Substitutions in a minibinder against an archaeal adenosylmethionine decarboxylase

The target was an archaeal adenosylmethionine decarboxylase: MNEAHGKHVYVDYVGFQPNQRSQDGRWILKILQNAVNKCGIREVHSHVEIFDGKHSPPGFAAVVLIDESHVSAHCYSDRGWLAIDAFTCGGHDPENIVDIIHEHLVSSSPNIIQMRRDTVNRFLHTRGIGTDEDRDSNQ

The starting design was a 65-residue minibinder: VPEADMTPAERSASRRALDVAGALNAIGALEPEERDPDYMDFLEERMAAIRREGIELKAEREARQ

Backbone model:
């Protein structure tokens, strides 16, 4: 592993206009799963929660867990806002995952506009114990 | 595995994964200088722990089938 670090990509979309309100979250989940699969990464787990608008604005939250990584989507359906984020470490590039998601979104939702894409490089502390005093005694 | 076939423990892990993903999404909305990198790393470590738990719970369920 050339760099033992993580990388997180955030993408914000507006103009998201899904056709199947109560099923939009499951549709987006499938897009996330397809992107992960096309990158050759095995899904460990996935989940979507759909907000029906009775106690909160309508929308959804979805997550796909993969080896040492995850991909998620968050949506406020009435606003047409869709937030995608992807985190990987261990040699996979989340930019590739996000690129595949983007291509699928623009082909399926032609009014969508990417407002922001931001990449954050991370150091991960998972190699240490949660109370590793030998490694980080200066706090 | 369809959500209806998950055990209660698996559903609990799934919900916690969504909560952590939501916290990471909220950090992503901040300007870069406002993001707390140590808190982000803590959240990523929590996600990794939930992932490991989910793998084990899935294996336990499949062994009973």
């Amino acid at each position: 592993m050339n760099e033992a670090h993580g990388k997180h990509v955030y993408v914000d979309y507006v103009g998201f206009q899904p056709n199947q309100r109560s099923q939009d979250g499951r549709w987006i989940l499938k897009i996330l799963q397809n992107a992960v699969n096309k990158c050759g990464i095995r899904e460990v787990h996935s989940h979507v929660e759909i907000f029906d608008g009775k106690h909160s604005p309508p929308g959804f939250a979805a997550v796909v867990l993969i080896d040492e990584s995850h991909v998620s989507a968050h949506c406020y359906s009435d606003r047409g806002w869709l937030a995608i984020d992807a985190f990987t470490c261990g040699g996979h590039d989340p930019e590739n995952i996000v690129d595949i998601i983007h291509e699928h979104l623009v082909s399926s939702s032609p009014n969508i506009i990417q407002m922001r894409r931001d990449t954050v490089n991370r150091f991960l502390h998972t190699r240490g114990i949660g109370t590793d005093e030998d490694r980080d005694s200066n706090q | 595995v369809p959500e209806a076939d998950m055990t209660p423990a698996e559903r609990s892990a799934s919900r916690r994964a969504l909560d952590v993903a939501g916290a990471l999404n909220a950090i992503g909305a901040l300007e870069p200088e406002e993001r707390d990198p140590d808190y982000m790393d803590f959240l990523e470590e929590r996600m990794a722990a939930i992932r490991r738990e989910g793998i084990e719970l899935k294996a336990e369920r499949e062994a009973r089938q």

The site was a histidine-rich face of the target's β-sheet. The binder's first helix lay across target His45, His47, Val63, Leu65 and His74, its second ran past target Arg122, Phe87, His70 and Val44, and the loop between them approached target Arg116 and Asp118. All structures and binding outcomes here were computed, and none was measured. Each variant was made from, and compared with, the best design so far, called the reference.

The first variant was Ser14→His/Asn25→Leu, both in the binder's first helix. Ser14 had hydrogen-bonded to target His45 and rested against His47, while Asn25 had touched target His74. The variant was predicted to engage the target less tightly than the reference did. It could not be placed reliably, and neither substitution could be blamed alone.

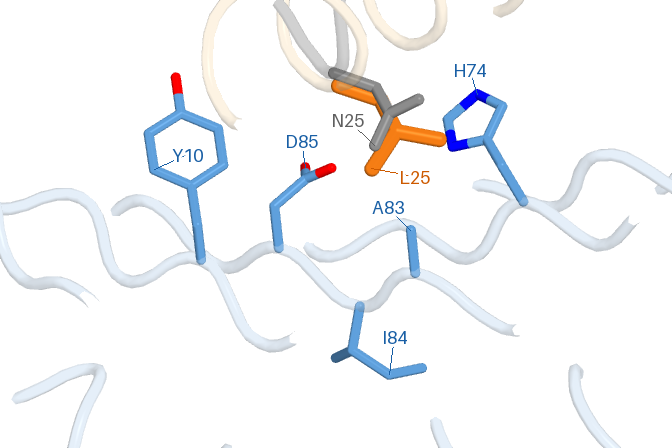
Asn25→Leu overlaid on the earlier pose, with the old side chain gray, the new one orange, and target residues including Tyr10, His74 and Asp85 blue. The close-ups each come from a single predicted structure, whose polar contacts are dashed; only those that persist from model to model count as bonds in the text.

Asn25→Arg changed only the residue against target His74. Its predicted binding, versus the reference, was weaker. No dependable pose emerged, but both arginine and leucine may have been poor replacements for a small amide.

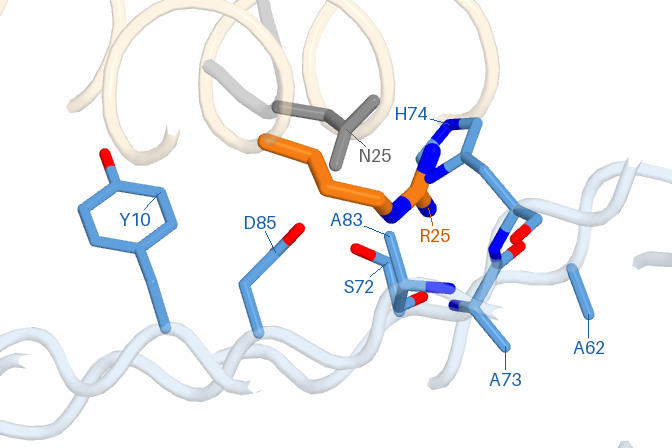
Asn25→Arg overlaid on the earlier pose, near target Ser72, His74 and Asp85.

Ala21→Phe enlarged a first-helix residue that had grazed target Val63, Ser72 and His74. Set against the reference, the variant was computed to bind more weakly. Its placement was uncertain; plausibly the ring lacked room between helix and sheet.

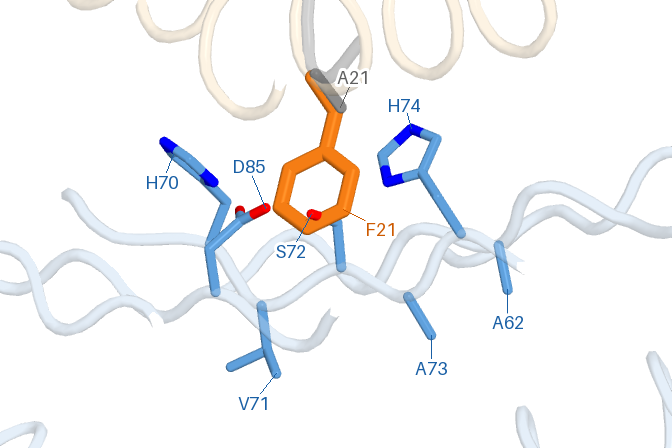
Ala21→Phe overlaid on the earlier pose, near target His70, Ser72 and His74.

Glu44→Val replaced a second-helix residue that had hydrogen-bonded to target His8 and His70 and leaned on Phe87. Predicted engagement persisted about unchanged, and the reference stayed. There was no trustworthy pose to explain this tolerance.

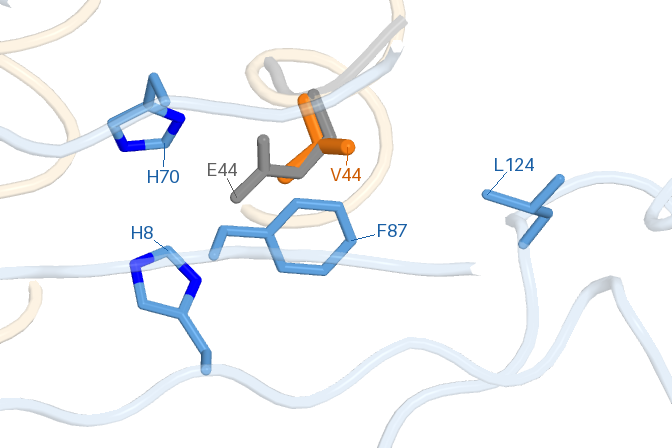
Glu44→Val beside target His8, His70 and Phe87.

Met47→Asn shortened a second-helix side chain that had lain against target Leu65 and His70. The modelled interaction was weakened. The pose was unresolved, but a short, polar amide would probably cover the target's leucine less well than methionine.

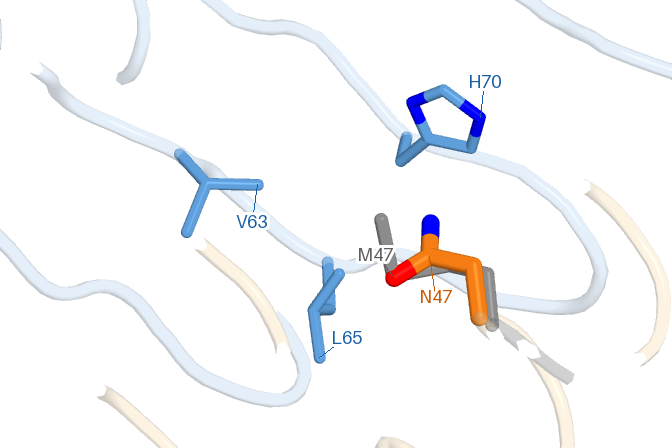
Met47→Asn overlaid on the earlier pose, near target Val63, Leu65 and His70.

Met6→Tyr/Leu24→Phe introduced two aromatic rings. Met6, in the binder's opening loop, had touched target His45; Leu24, in the first helix, had touched target His8 and made a backbone hydrogen bond to Tyr10. The binder bearing both was predicted to engage the target more tightly, and became the reference. Tyr6 kept the His45 contact and hydrogen-bonded to the backbone of target Ser46, while Phe24 met target His8 and His70. Nearby, binder Glu10 gained a hydrogen bond to target His45, and binder Ser14 switched its bond to target His47. Flat rings probably suited these histidines, although this variant could not divide the credit.

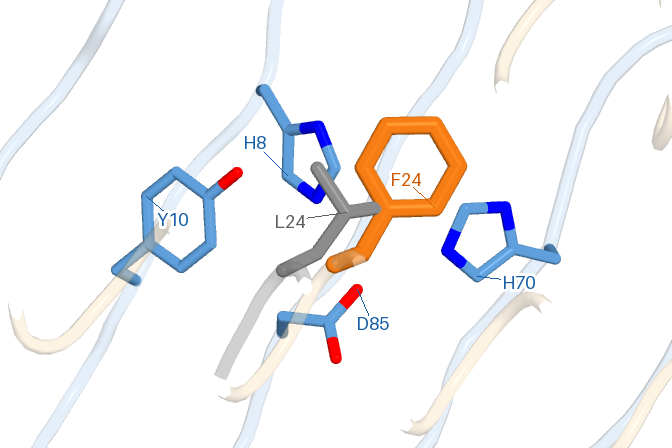
Leu24→Phe beside target His8, Tyr10 and His70.

Tyr6→Leu removed the ring that had just reached target His45 and Ser46. Compared with the new reference, predicted binding was weaker. Leu6 found no lasting contact, and binder Glu3, Glu10 and Ser14 lost polar interactions, suggesting that tyrosine had anchored this whole end of the binder.

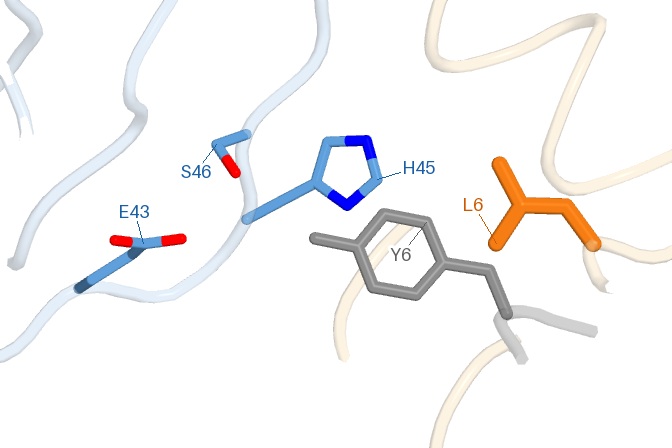
Tyr6→Leu beside target Glu43, His45 and Ser46.

Arg35→Glu reversed a charge in the connecting loop, where arginine had formed a salt bridge with target Asp118 while sitting near the like-charged Arg116. The variant was computed to bind more weakly than the reference. The binder shifted, and Glu35 paired with target Arg122. That bridge apparently failed to compensate for losing the original one.

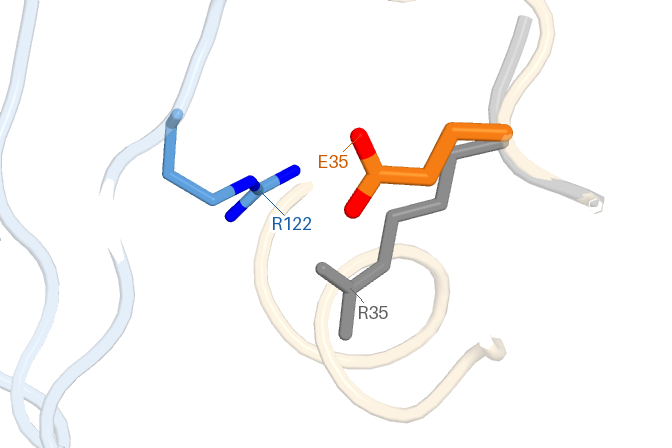
Arg35→Glu near target Arg122, with the old binder overlaid on the new pose.

Glu44→Leu replaced an acid that, in this reference, touched target Phe87 and formed a salt bridge with Arg122. Predicted engagement waned. Leucine kept only the Phe87 contact, and hydrogen bonds elsewhere disappeared. Valine had been tolerated in the starting design, so the charge may have mattered mainly once it was paired with target Arg122.

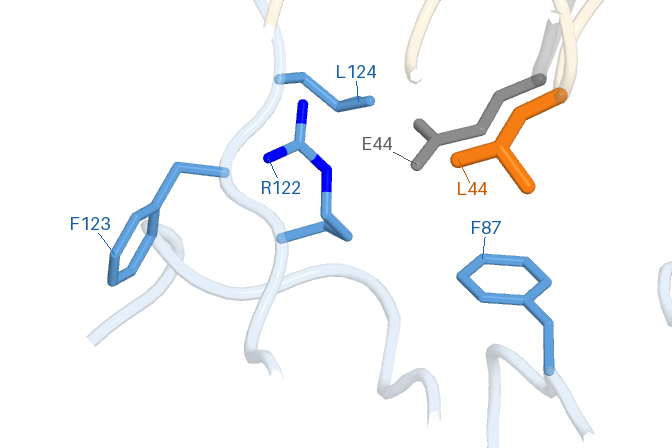
Glu44→Leu beside target Phe87, Arg122 and Phe123.

Arg35→Gln put a neutral amide in the loop position facing target Arg116 and Asp118. The modelled interaction was weakened. No reliable pose was found, but giving up the salt bridge probably outweighed any relief of repulsion between the arginines.

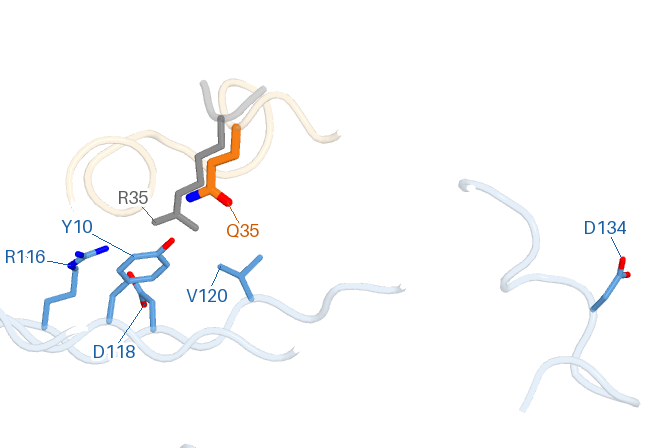
Arg35→Gln beside target Arg116, Asp118 and Val120.

Glu3→Asp shortened the opening-loop acid that had paired with target Arg26. This binder was predicted to engage the target less tightly than the reference did. Its position remained uncertain; since the charge was conserved, reach may have been the difference.

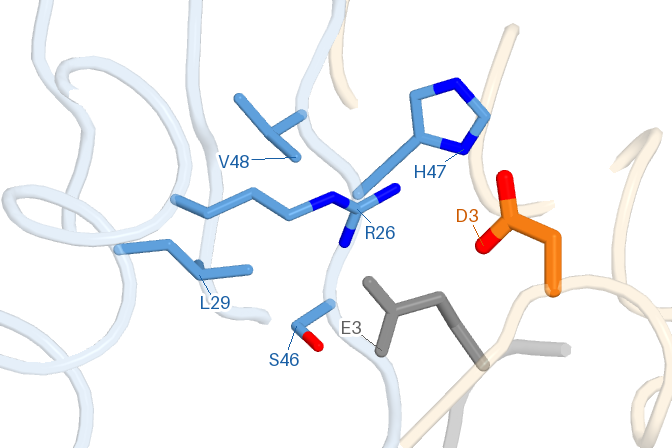
Glu3→Asp overlaid on the earlier pose, near target Arg26, His47 and Val48.

Met40→Gln made a second-helix residue polar where it had rested against target Arg122. Predicted binding was far stronger, and the variant became the reference. Gln40 retained that contact and hydrogen-bonded to target His8 and Tyr10. Binder Glu3 also settled against target His47, and binder Ser14 regained its bond to target His45. Glutamine likely supplied partners for polar ring atoms while keeping roughly methionine's length.

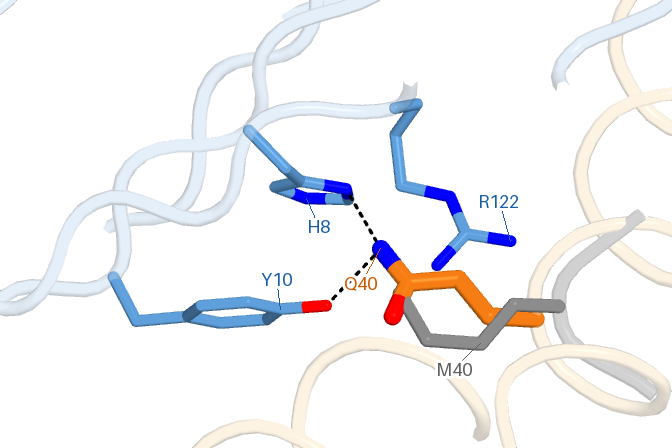
Met40→Gln beside target His8, Tyr10 and Arg122.

Ala13→Leu extended a first-helix residue that had only brushed target His45. The variant was computed to bind more tightly than the reference, and replaced it. Leu13 lay against that histidine, binder Ala21 closed onto target Val63, and binder Glu3 hydrogen-bonded to target His47. The larger side chain probably filled space that alanine had left open.

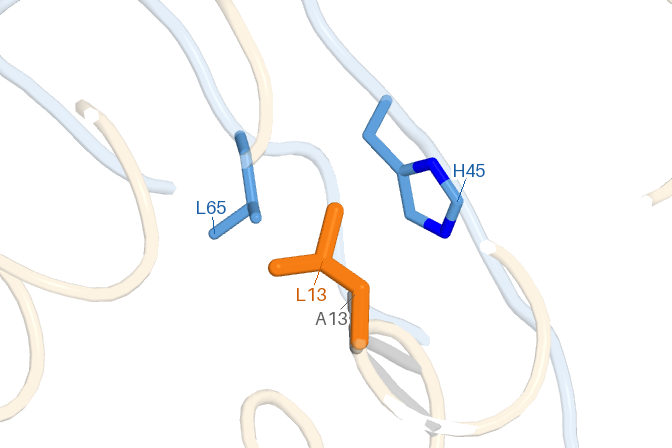
Ala13→Leu beside target His45 and Leu65.

Leu18→Tyr placed a ring where the first helix had met target His47, Glu49 and Ala61. Predicted engagement waned sharply. Tyr18 reached target Phe51 but left His47. Binder Ala21 lost target Val63, binder Asn25 traded target His74 for hydrogen bonds to His70 and Ser72, and binder Leu30 lost its backbone bond to target Arg116. The extra bulk seemed to unseat the helix, despite creating new contacts.

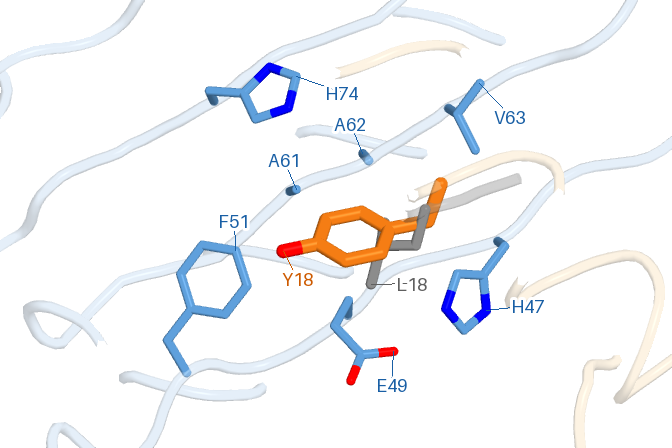
Leu18→Tyr beside target His47, Glu49, Phe51 and Ala61.

Glu31→Phe changed a connecting-loop acid that had made only glancing contact with target Arg116. The modelled interaction was greatly weakened. Phe31 found no stable partner, the pose moved, and binder Ala21, Asn25 and Leu30 again lost their reference contacts. The glutamate may have supported the loop's shape or complemented the nearby positive charge.

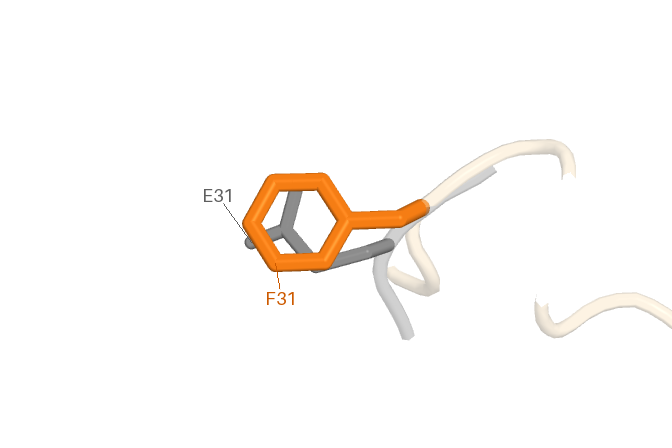
Glu31→Phe, with the old binder overlaid on the new pose and no target residue close enough to draw.

Arg35→Tyr exchanged the salt-bridge partner of target Asp118 for an aromatic residue. This binder was predicted to engage the target less tightly than the reference did. Tyr35 made no persistent contact, and the pose shifted. Like glutamate and glutamine, tyrosine lacked the positive charge that this position appeared to need.

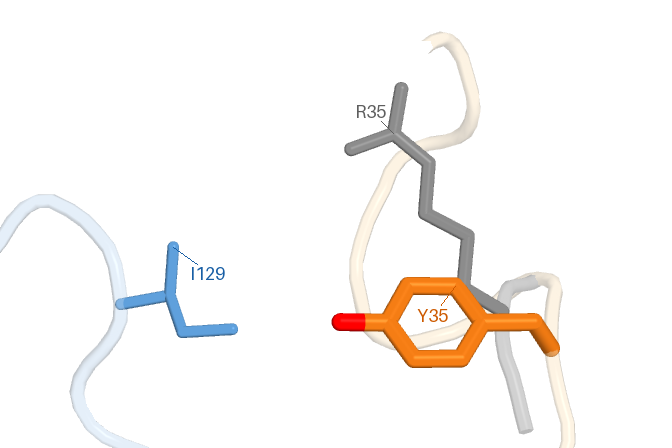
Arg35→Tyr near target Ile129, with the old binder overlaid on the new pose.

Ser14→Thr/Ala29→Gln altered the first helix. Ser14 had hydrogen-bonded to target His45 and touched His47, while Ala29 had skimmed target Arg116. Predicted binding was about equivalent, and the reference was retained. Thr14 preserved serine's contacts, Gln29 hydrogen-bonded to target Tyr76, and binder Arg15 paired with target Glu49. These gains may have been offset as binder Glu3 and Tyr6 lost their bonds to the target's backbone.

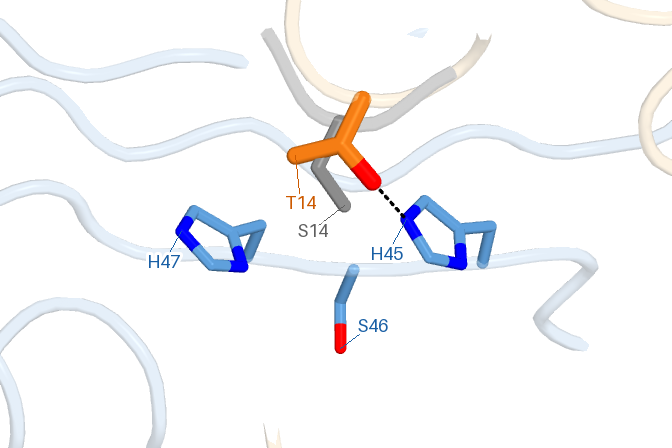
Ser14→Thr beside target His45, Ser46 and His47.

Leu13→Ala/Phe24→Leu restored two starting residues, where Leu13 had covered target His45 and Phe24 had met target His8 and His70. The variant was computed to bind far more weakly than the reference. It had no dependable pose. The loss appeared larger than the earlier gain from Leu13 alone, suggesting that Phe24 also contributed.

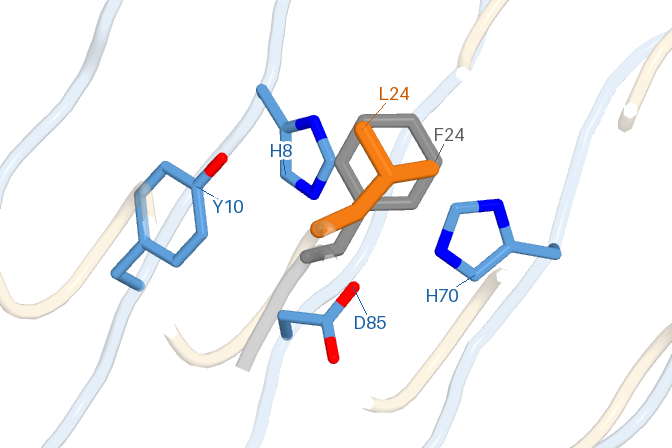
Phe24→Leu overlaid on the earlier pose, near target His8, Tyr10 and His70.

The best design overall carried Met6→Tyr/Ala13→Leu/Leu24→Phe/Met40→Gln. Its interface was modelled with confidence, and its predicted binding was far stronger than that of the starting design.

Its sequence was: VPEADYTPAERSLSRRALDVAGAFNAIGALEPEERDPDYQDFLEERMAAIRREGIELKAEREARQ

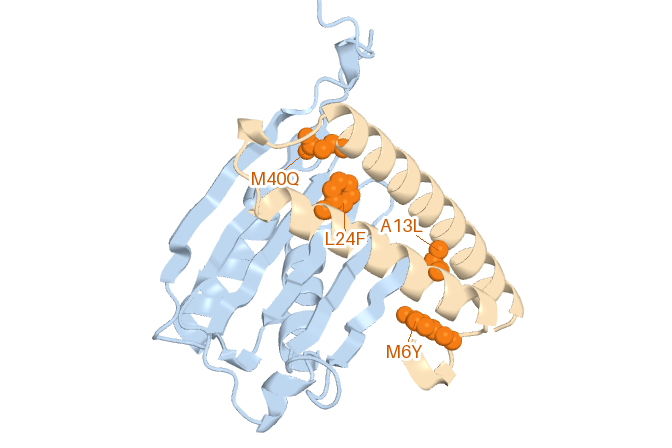
The final complex, with the target pale blue, the binder pale orange, and side chains that differ from the start as orange spheres.

The predictions favored a binder that covered the target's histidines and offered them polar partners. Around target His45 and His47, that meant a long acid at binder position 3, tyrosine at 6, leucine at 13 and a small hydroxyl side chain at 14. Around target His8, Tyr10 and His70, it meant glutamine at binder position 40 and probably an aromatic ring at 24. Gln40 brought the largest gain, although its hydrogen bonds were not evident in the final model, leaving that explanation tentative.

Over the middle of the sheet, the predictions favored keeping binder Leu18, a small Ala21, a compact polar Asn25 and a hydrophobic Met47. At the charged edge, they favored binder Arg35 opposite target Asp118 and retention of Glu31 in the same loop. Binder Glu44 and the untested Asp41 paired with target Arg122. The changes to avoid were large rings at binder positions 18, 21 and 31, shorter side chains at 3 and 47, and loss of the positive charge at 35. New contacts did not reliably improve predicted binding when they came with the loss of those that seated the binder on the sheet.